A proline sits in a loop just past a helix of the target, the OmpA-like domain of motility protein B from Escherichia coli O157:H7. The starting antibody Fv meets this proline with its light chain and covers the neighboring hydrophobic surface with its heavy chain.

Target sequence: LRIQIIDSQNRPMFRTGSADVEPYMRDILRAIAPVLNGIPNRISLSGHTDDFPYASGEKGYSNWELSADRANASRRELMVGGLDSGKVLRVVGMAATMRLSDRGPDDAVNRRISLLVLNKQ

Starting Fv: VH: QVQLVQSGAEVKKPGSSVKVSCKASGYNFAINLVSWVRQAPGQGLEYLGYIIPILDLINYNDKFKGRVTITADKSTSTAYMELSSLRSEDTAVYYCARPTKKDLGVSFAVWGQGTMVTVSS VL: DVVMTQSPLSLPVTLGQPASISCRSSQSLVDSNGNTQLYWFQQRPGQSPRRLIYKASNRASGVPDRFSGSGSGTDFTLKISRVEAEDVGVYYCMQAVELPLTFGQGTKLEIK

Folding the sequences together gives this model.
Amino acid sequence: LRIQIIDSQNRPMFRTGSADVEPYMRDILRAIAPVLNGIPNRISLSGHTDDFPYASGEKGYSNWELSADRANASRRELMVGGLDSGKVLRVVGMAATMRLSDRGPDDAVNRRISLLVLNKQ
Amino acid sequence: QVQLVQSGAEVKKPGSSVKVSCKASGYNFAINLVSWVRQAPGQGLEYLGYIIPILDLINYNDKFKGRVTITADKSTSTAYMELSSLRSEDTAVYYCARPTKKDLGVSFAVWGQGTMVTVSS
Amino acid sequence: DVVMTQSPLSLPVTLGQPASISCRSSQSLVDSNGNTQLYWFQQRPGQSPRRLIYKASNRASGVPDRFSGSGSGTDFTLKISRVEAEDVGVYYCMQAVELPLTFGQGTKLEIK
């Protein structure tokens, strides 16, 4: 089960080129962390970018690195909110490979994280 | 102070659908999970699913094979459970339940009053 | 699915005497954080269920201290030290370690 964390007003979670979580999304992540502790599922965090080339990408920092950094920044905000350390199974950078299908490739909503809620076997 | 108030009893014919509402007050509805459970006359408790409204994160018990739809309206602090293709064995009292601030998980700390759904031919 | 088995299913008790209800799970109820995800509920006649015990041994707010939960792993017990008339009803255990959440069959407590 995959969940996209997108604000109801379609606000992006991150500015272009930034892994800093927007203040409104930081508040949401911190508030949901203890609720996530209370469901029996573990989670996988995936970070995403839009299709804009990262301006400094020539020095080995690309949308791959940016998306991974976004996932980790989001994980850190969840931890500040009290998420149990055993709750996160993995952190993944996806770059621009998983765009929202009904949005343009440059749409700001692609600057996001997604949660994969993992079923037990 | 926390209350869950459910919609009134319903009598339905086989093959139709029923939608039970659960209006919450006295807590932050959007970030807290709401669970649904039913109880056939003279029988035990059976889990249907849950929702965390702000995430639109939903779990369904696979036993119901897609007949259950759980939704939430954050603006009215109301959760809904819809059961389609009703059969006589779906006759039951349907309950919503939620956690408390101290125990935010799927703990069933507060229960609604129940909604009797009678399916008769 | 995790199978929850209660015993006995019917429990006649004399007022003032202790009562004990067993609940066994088909697998460990200890989650990845070390919490035991076992819950007890009481349903009095004609009422909604009421939570008694959360996480195996913690008494919920407003629950009399004559109720206690114990056990670990797969074997759990709800005890009532001195049964009172208001304790009549059906008692359920529930696991929250895996989805779907599953309940025991219920134990009907009656006064002899």
């Amino acid at each position: 089960l995959r969940i996209q964390i997108i604000d109801s007003q379609n606000r992006p979670m991150f500015r272009t080129g930034s892994a800093d979580v927007e203040p409104y999304m930081r508040d949401i992540l911190r508030a949901i962390a203890p609720v996530l502790n209370g469901i029996p599922n573990r989670i996988s965090l995936s970070g995403h970018t839009d299709d804009f080339p990262y301006a400094s990408g020539e020095k080995g920092y690309s949308n791959w690195e940016l998306s991974a950094d976004r996932a980790n920044a989001s994980r850190r905000e969840l931890m500040v909110g009290g998420l149990d350390s055993g709750k996160v199974l993995r952190v993944v950078g996806m770059a621009a490979t998983m765009r929202l299908s009904d949005r343009g490739p440059d749409d700001a909503v692609n600057r996001r994280i997604s949660l994969l809620v993992l079923n037990k076997q | 102070q926390v209350q869950l108030v459910q919609s009134g009893a319903e009598v339905k014919k086989p093959g139709s659908s029923v939608k039970v509402s659960c209006k919450a007050s006295g807590y932050n509805f959007a970030i807290n999970l709401v669970s649904w459970v039913r109880q056939a006359p003279g029988q035990g408790l059976e889990y249907l699913g849950y929702i965390i409204p702000i995430l639109d994160l939903i779990n369904y018990n696979d036993k119901f094979k897609g007949r259950v739809t759980i939704t939430a309206d954050k603006s009215t602090s109301t959760a809904y459970m819809e059961l389609s293709s009703l059969r006589s064995e779906d006759t039951a009292v349907y309950y919503c339940a939620r956690p408390t601030k101290k125990d935010l998980g799927v703990s069933f700390a507060v229960w609604g009053q129940g909604t009797m759904v009678t399916v008769s031919s | 699915d995790v199978v929850m088995t209660q015993s006995p299913l019917s429990l006649p008790v004399t007022l003032g005497q202790p009562a004990s209800i067993s609940c066994r799970s088909s697998q460990s109820l200890v989650d990845s954080n070390g919490n035991t995800q076992l819950y007890w509920f009481q349903q009095r006649p004609g009422q909604s269920p009421r939570r008694l015990i959360y996480k195996a041994s913690n008494r919920a707010s407003g629950v009399p201290d004559r109720f206690s939960g114990s056990g670990s792993g797969t074997d759990f017990t709800l005890k009532i030290s001195r049964v009172e008339a208001e304790d009549v009803g059906v008692y359920y255990c529930m696991q929250a370690v895996e989805l779907p959440l599953t309940f025991g069959q219920g134990t009907k407590l009656e006064i002899k």

All structures and binding effects here are computed, not measured. Residues are numbered sequentially along each chain, not by an antibody scheme. Each round is compared with the parent sequence, the best design up to that point.

## Round 1

Heavy-chain Gly105→Ser comes with light-chain Asn33→Asp and Leu99→His. Gly105 grazes target Gly38, Asn33 hydrogen-bonds to target Asp84, and Leu99 rests on the proline, target Pro40.

Against the target, the variant is predicted to perform better than the starting design, and it becomes the parent sequence. Ser105 still only grazes Gly38. Asp33 hydrogen-bonds to target Ser85 and Gly86, while His99 forms a backbone hydrogen bond with Pro40 and leans on target Asn119. These bonds may outweigh the repulsion between Asp33 and Asp84, though no substitution is tested alone.

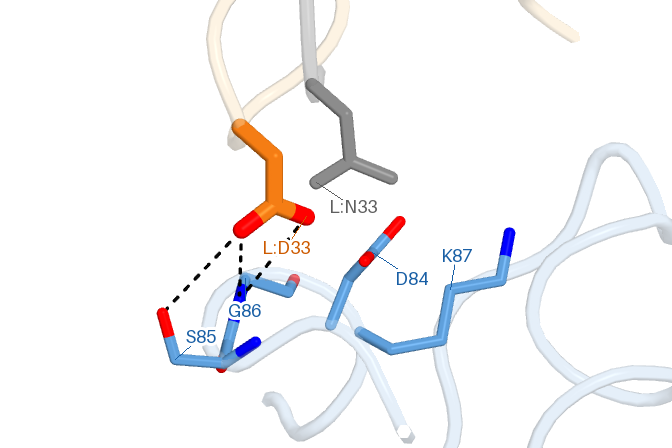
Light-chain Asn33→Asp, with the old side chain in gray, the new one in orange, and target Asp84, Ser85, Gly86 and Lys87 in blue. Dashes in these pictures mark polar contacts in a single prediction; a bond that most other predictions lack is treated as absent in the text.

## Round 2

The light chain takes Gln37→Lys and Val97→Trp. Gln37 has no lasting target contact, and Val97 only brushes target Pro40.

In the model, this pair seems to help binding greatly, and both substitutions are carried forward. Lys37 hydrogen-bonds to the backbone of target Asn37. Trp97 lies against target Gln121 and hydrogen-bonds to it through its own backbone. The longer side chains probably bridge gaps that the old ones leave open.

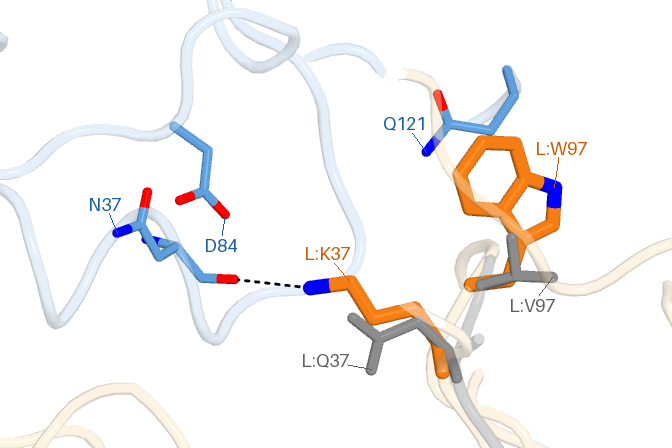
Light-chain Val97→Trp and Gln37→Lys, with target Asn37, Asp84 and Gln121.

## Round 3

The light-chain substitutions are Ser32→Ala, Asp33→Leu and Glu98→Tyr. Ser32 skims target Gly86, and Asp33 bonds to target Ser85 and Gly86. Glu98 forms a salt bridge with target Lys120 and hydrogen-bonds to the backbone of target Gln121.

The variant is predicted to be strongly affinity-lowering and is dropped. Ala32 loses contact, Leu33 rests on target Asp84, and Tyr98 hardly reaches the target. Removing two carboxylates and their polar bonds is the likely cost.

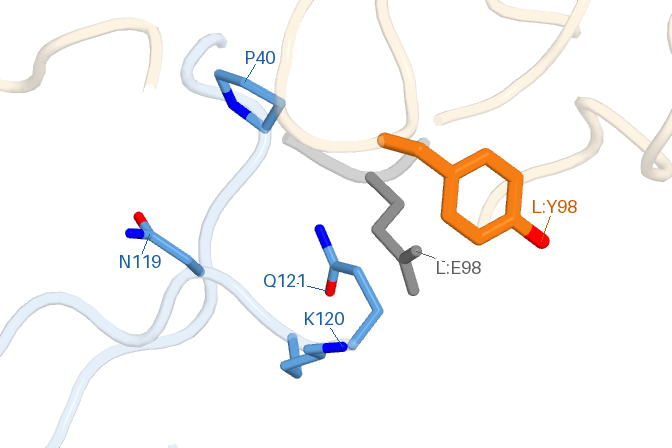
Light-chain Glu98→Tyr, with target Pro40, Asn119, Lys120 and Gln121.

## Round 4

Heavy-chain Ser105→Met is paired with light-chain Glu98→Met. In the parent sequence, Ser105 sits against target Asn37, and Glu98 engages target Lys120 and Gln121.

The variant is predicted to perform far worse than the parent sequence, which stays. The complex cannot be modelled reliably, so there are no new contacts to read. Methionine cannot form the salt bridge and may be too bulky at position 105.

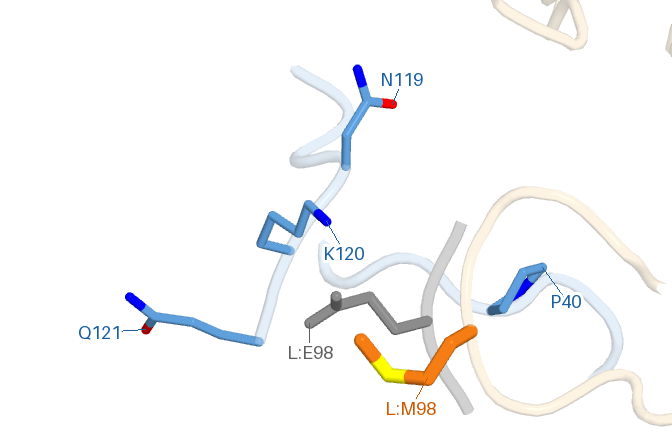
Light-chain Glu98→Met, with target Pro40, Asn119, Lys120 and Gln121.

## Round 5

The heavy chain takes Leu33→Tyr and Asn59→Thr. Leu33 contacts target Ile39, while Asn59 touches target Leu1 and hydrogen-bonds to target Asn119.

The pair seems to hurt modelled binding badly and is set aside. Tyr33 spreads across target Val35, Gly38 and Ile39 and bonds to the Gly38 backbone, but Thr59 loses the Asn119 bond. That loss, or crowding by the ring, may outweigh the added contacts.

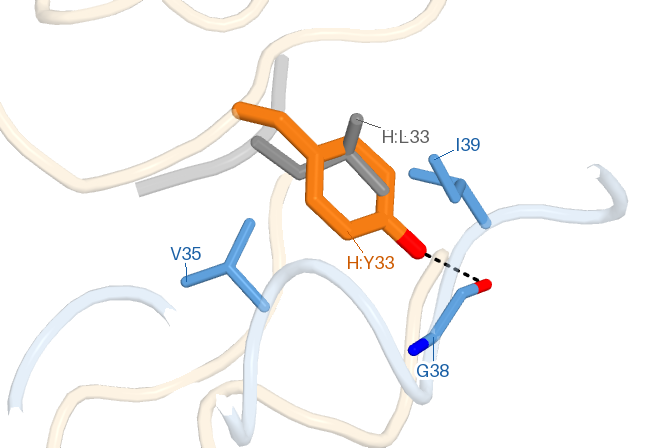
Heavy-chain Leu33→Tyr, with target Val35, Gly38 and Ile39.

## Round 6

Light-chain Trp97→Val restores the starting residue where tryptophan contacts target Gln121.

The reversion is computed to be strongly affinity-lowering, so Trp97 stays. Val97 loses Gln121 and only brushes target Pro40, and light-chain Asp33 loses its bond to target Ser85. Because light-chain Lys37 is still present, this round shows that the tryptophan matters to the prediction in its own right.

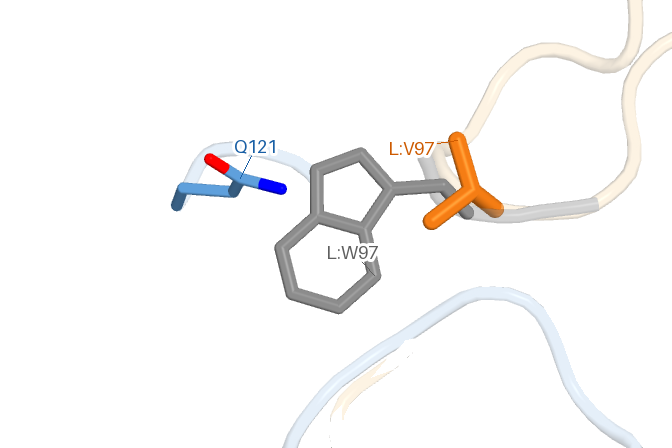
Light-chain Trp97→Val, with target Gln121.

## Round 7

Heavy-chain Leu57→Met joins light-chain Ser32→Thr and Asp33→Ser. Leu57 nestles among target Leu1, Ile3 and Val117. Ser32 skims target Gly86, and Asp33 bonds to target Ser85 and Gly86.

The variant is expected to perform far worse than the parent sequence and is discarded. Met57 trades Leu1 for target Ile39, while Thr32 and Ser33 both bond to target Asp84. Light-chain bonds to target Asn37 and Lys120 disappear elsewhere, suggesting an unfavorable shift of that chain despite the relief of charge repulsion.

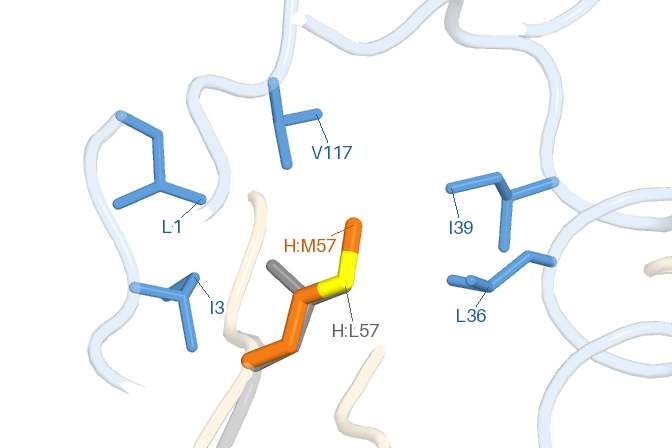
Heavy-chain Leu57→Met, with target Leu1, Ile3, Ile39 and Val117.

## Round 8

The light chain takes Ala96→Phe, Trp97→Ile and His99→Val. Ala96 grazes target Pro40, Trp97 contacts target Gln121, and the His99 backbone bonds to target Pro40, Asn119 and Lys120.

The trio seems to hurt predicted binding severely and is not kept. Phe96 covers target Gly38 through Pro40, but Ile97 misses Gln121, and Val99 packs without the hydrogen bonds. Losing tryptophan could be explanation enough, so the other substitutions cannot be judged separately.

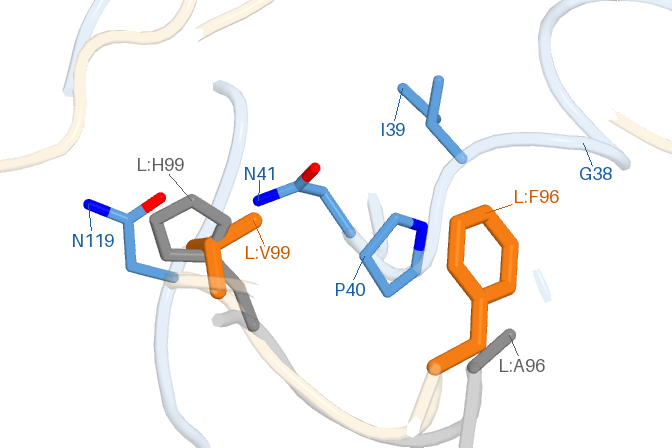
Light-chain His99→Val and Ala96→Phe, with target Gly38 through Asn41 and Asn119.

## Round 9

Light-chain Trp97→Leu puts a mid-sized aliphatic side chain in place of the ring that lies against target Gln121.

This variant is predicted to be strongly affinity-lowering, and the parent sequence stands. Like valine and isoleucine, leucine misses Gln121 and scarcely meets target Pro40. Hydrophobicity alone appears insufficient, and the reach and flat face of the indole probably matter.

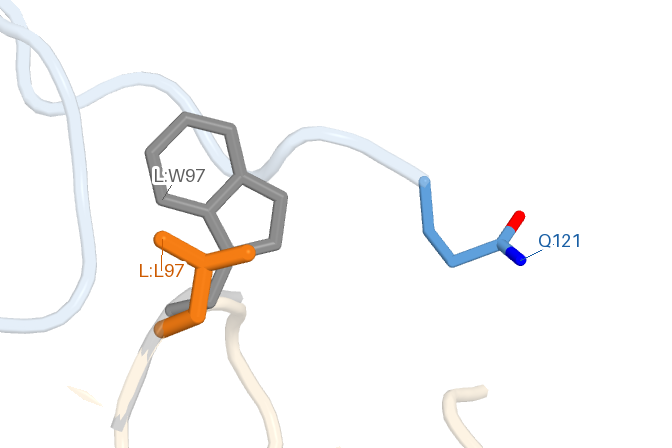
Light-chain Trp97→Leu, with target Gln121.

## Round 10

Heavy-chain Leu33→Ser and Ile58→Tyr accompany light-chain His99→Tyr. Leu33 contacts target Ile39, Ile58 skims target Leu1, and His99 bonds to target Pro40, Asn119 and Lys120.

The variant is computed to perform far worse than the parent sequence and is dropped. No dependable binding geometry emerges, so contacts cannot explain the result. Lost hydrophobic cover over Ile39 and crowding by the tyrosines are both possible.

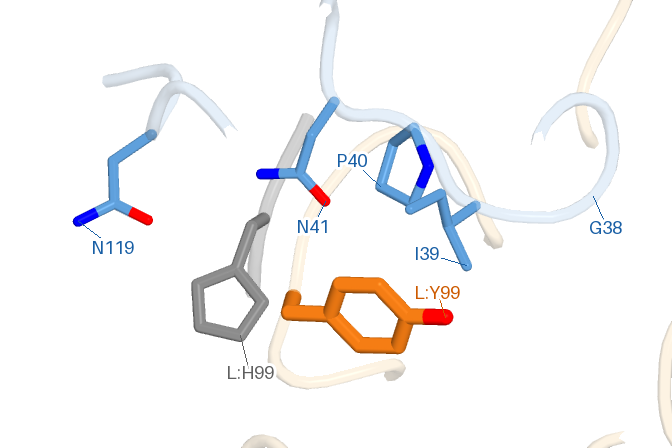
Light-chain His99→Tyr, with target Gly38 through Asn41 and Asn119.

## Round 11

Heavy-chain Leu55→Ile moves the branch point of a side chain that touches target Ile5 and Ile32.

The substitution seems to help modelled binding slightly and enters the parent sequence. Ile55 keeps Ile32 and exchanges Ile5 for target Ile6. The backbone of heavy-chain Ile54 gains a bond to target Ser8, while nearby contacts with target Leu1 and Ile3 lapse. A subtly better fit may explain the small gain.

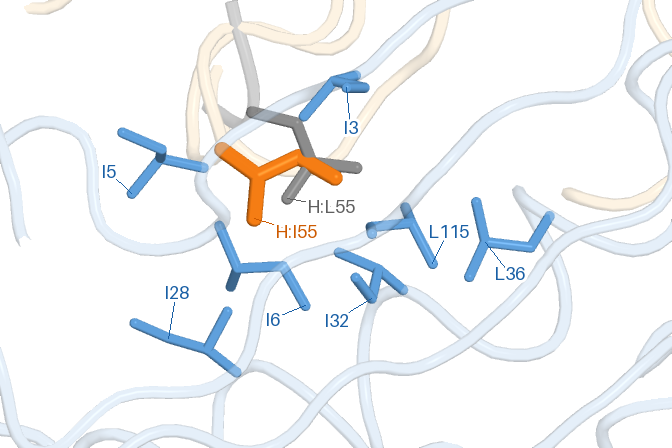
Heavy-chain Leu55→Ile, with target residues including Ile5, Ile6, Ile28 and Ile32.

## Round 12

Heavy-chain Ser105→Met is combined with light-chain Leu101→Trp. Ser105 now lightly touches target Pro34, Asn37 and Gly38, and Leu101 rests on target Pro40.

The variant is predicted to be strongly affinity-lowering and is set aside, with no trustworthy model of the complex. Added bulk may crowd this stretch of the target. Both variants carrying Met105 fare this way, but neither tests it alone.

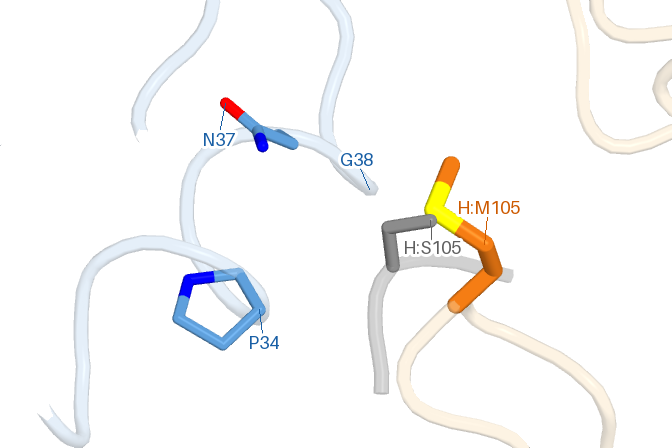
Heavy-chain Ser105→Met, with target Pro34, Asn37 and Gly38.

## Round 13

The heavy chain takes Ile54→Thr and Ile58→Thr. Ile54 contacts target Ile28 and bonds through its backbone to target Ser8, while Ile58 grazes target Arg2 and Gln4.

The variant is predicted to perform on par with the parent sequence, which is retained. Thr54 shifts to target Ile32, and the Thr58 backbone bonds to Arg2. Threonine shares isoleucine's β-branched shape, which may let gains and losses balance.

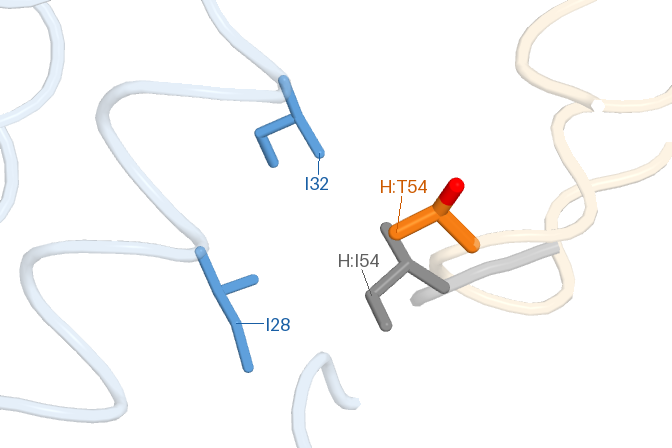
Heavy-chain Ile54→Thr, with target Ile28 and Ile32.

## Round 14

Heavy-chain Asp56→Ser changes a residue whose backbone hydrogen-bonds to target Gln4.

In the model, the substitution seems binding-neutral and is not adopted. Ser56 only brushes target Ile3, and the bonds to target Gln4 and Ser8 go, but heavy-chain Leu57 regains target Leu1 and Ile3. The recovered packing plausibly offsets the lost bonds.

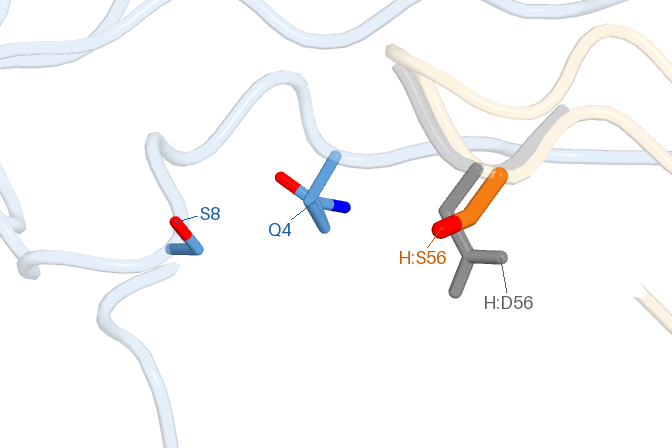
Heavy-chain Asp56→Ser, with target Gln4 and Ser8.

## Round 15

The light chain takes Asp33→Tyr and Ala96→Val. Asp33 bonds to target Ser85 and Gly86 beside the like-charged target Asp84, and Ala96 grazes target Pro40.

The variant is predicted to be affinity-preserving, and the parent sequence is unchanged. Val96 still only grazes Pro40, while Tyr33 lies against Asp84 and Ser85 and hydrogen-bonds to Ser85. Reaching Ser85, which asparagine, leucine and serine do not manage here, may matter more than charge.

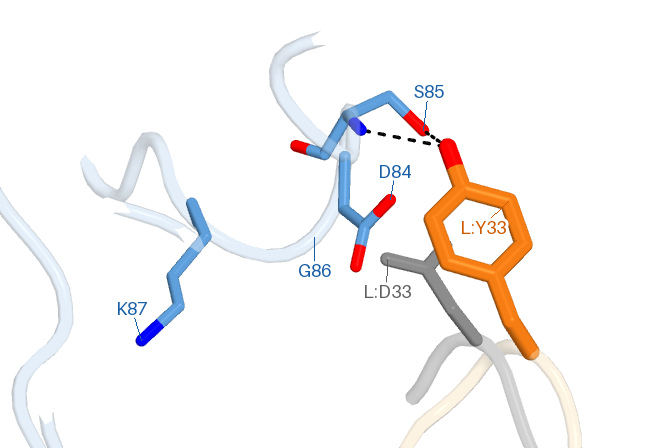
Light-chain Asp33→Tyr, with target Asp84, Ser85, Gly86 and Lys87.

## What the predictions favor

The best design comes from round 11 and is predicted to bind far better than the start. It carries heavy-chain Leu55→Ile and Gly105→Ser, with light-chain Asn33→Asp, Gln37→Lys, Val97→Trp and Leu99→His.

Final Fv: VH: QVQLVQSGAEVKKPGSSVKVSCKASGYNFAINLVSWVRQAPGQGLEYLGYIIPIIDLINYNDKFKGRVTITADKSTSTAYMELSSLRSEDTAVYYCARPTKKDLSVSFAVWGQGTMVTVSS VL: DVVMTQSPLSLPVTLGQPASISCRSSQSLVDSDGNTKLYWFQQRPGQSPRRLIYKASNRASGVPDRFSGSGSGTDFTLKISRVEAEDVGVYYCMQAWEHPLTFGQGTKLEIK

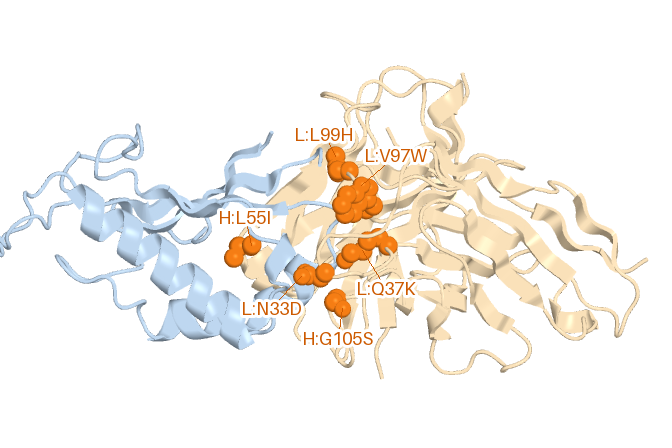
The whole final complex, with the target in pale blue, the binder in pale orange, and side chains that differ from the start as orange spheres.

The predictions favor hydrophobic heavy-chain residues over the target's helix and adjoining loop: Ile55 on target Ile32, Ile52 and Leu104 on target Val35, and Leu33 and Tyr50 on target Ile39. Heavy-chain Asn59 adds a hydrogen bond to target Asn119, while heavy-chain positions 54, 56 and 58 tolerate small polar side chains.

In the light chain, the clearest preference is for Trp97 against target Gln121. Combined substitutions give less direct support to an acidic Glu98 opposite target Lys120, His99 along target Pro40 and Asn119, Lys37 at the backbone of target Asn37, and a side chain at position 33 that hydrogen-bonds to target Ser85.

The models argue most firmly against smaller aliphatic residues at light-chain position 97. More tentatively, they disfavor removing the charge of light-chain Glu98, replacing heavy-chain Leu33, and adding bulk at heavy-chain position 105 or light-chain position 101.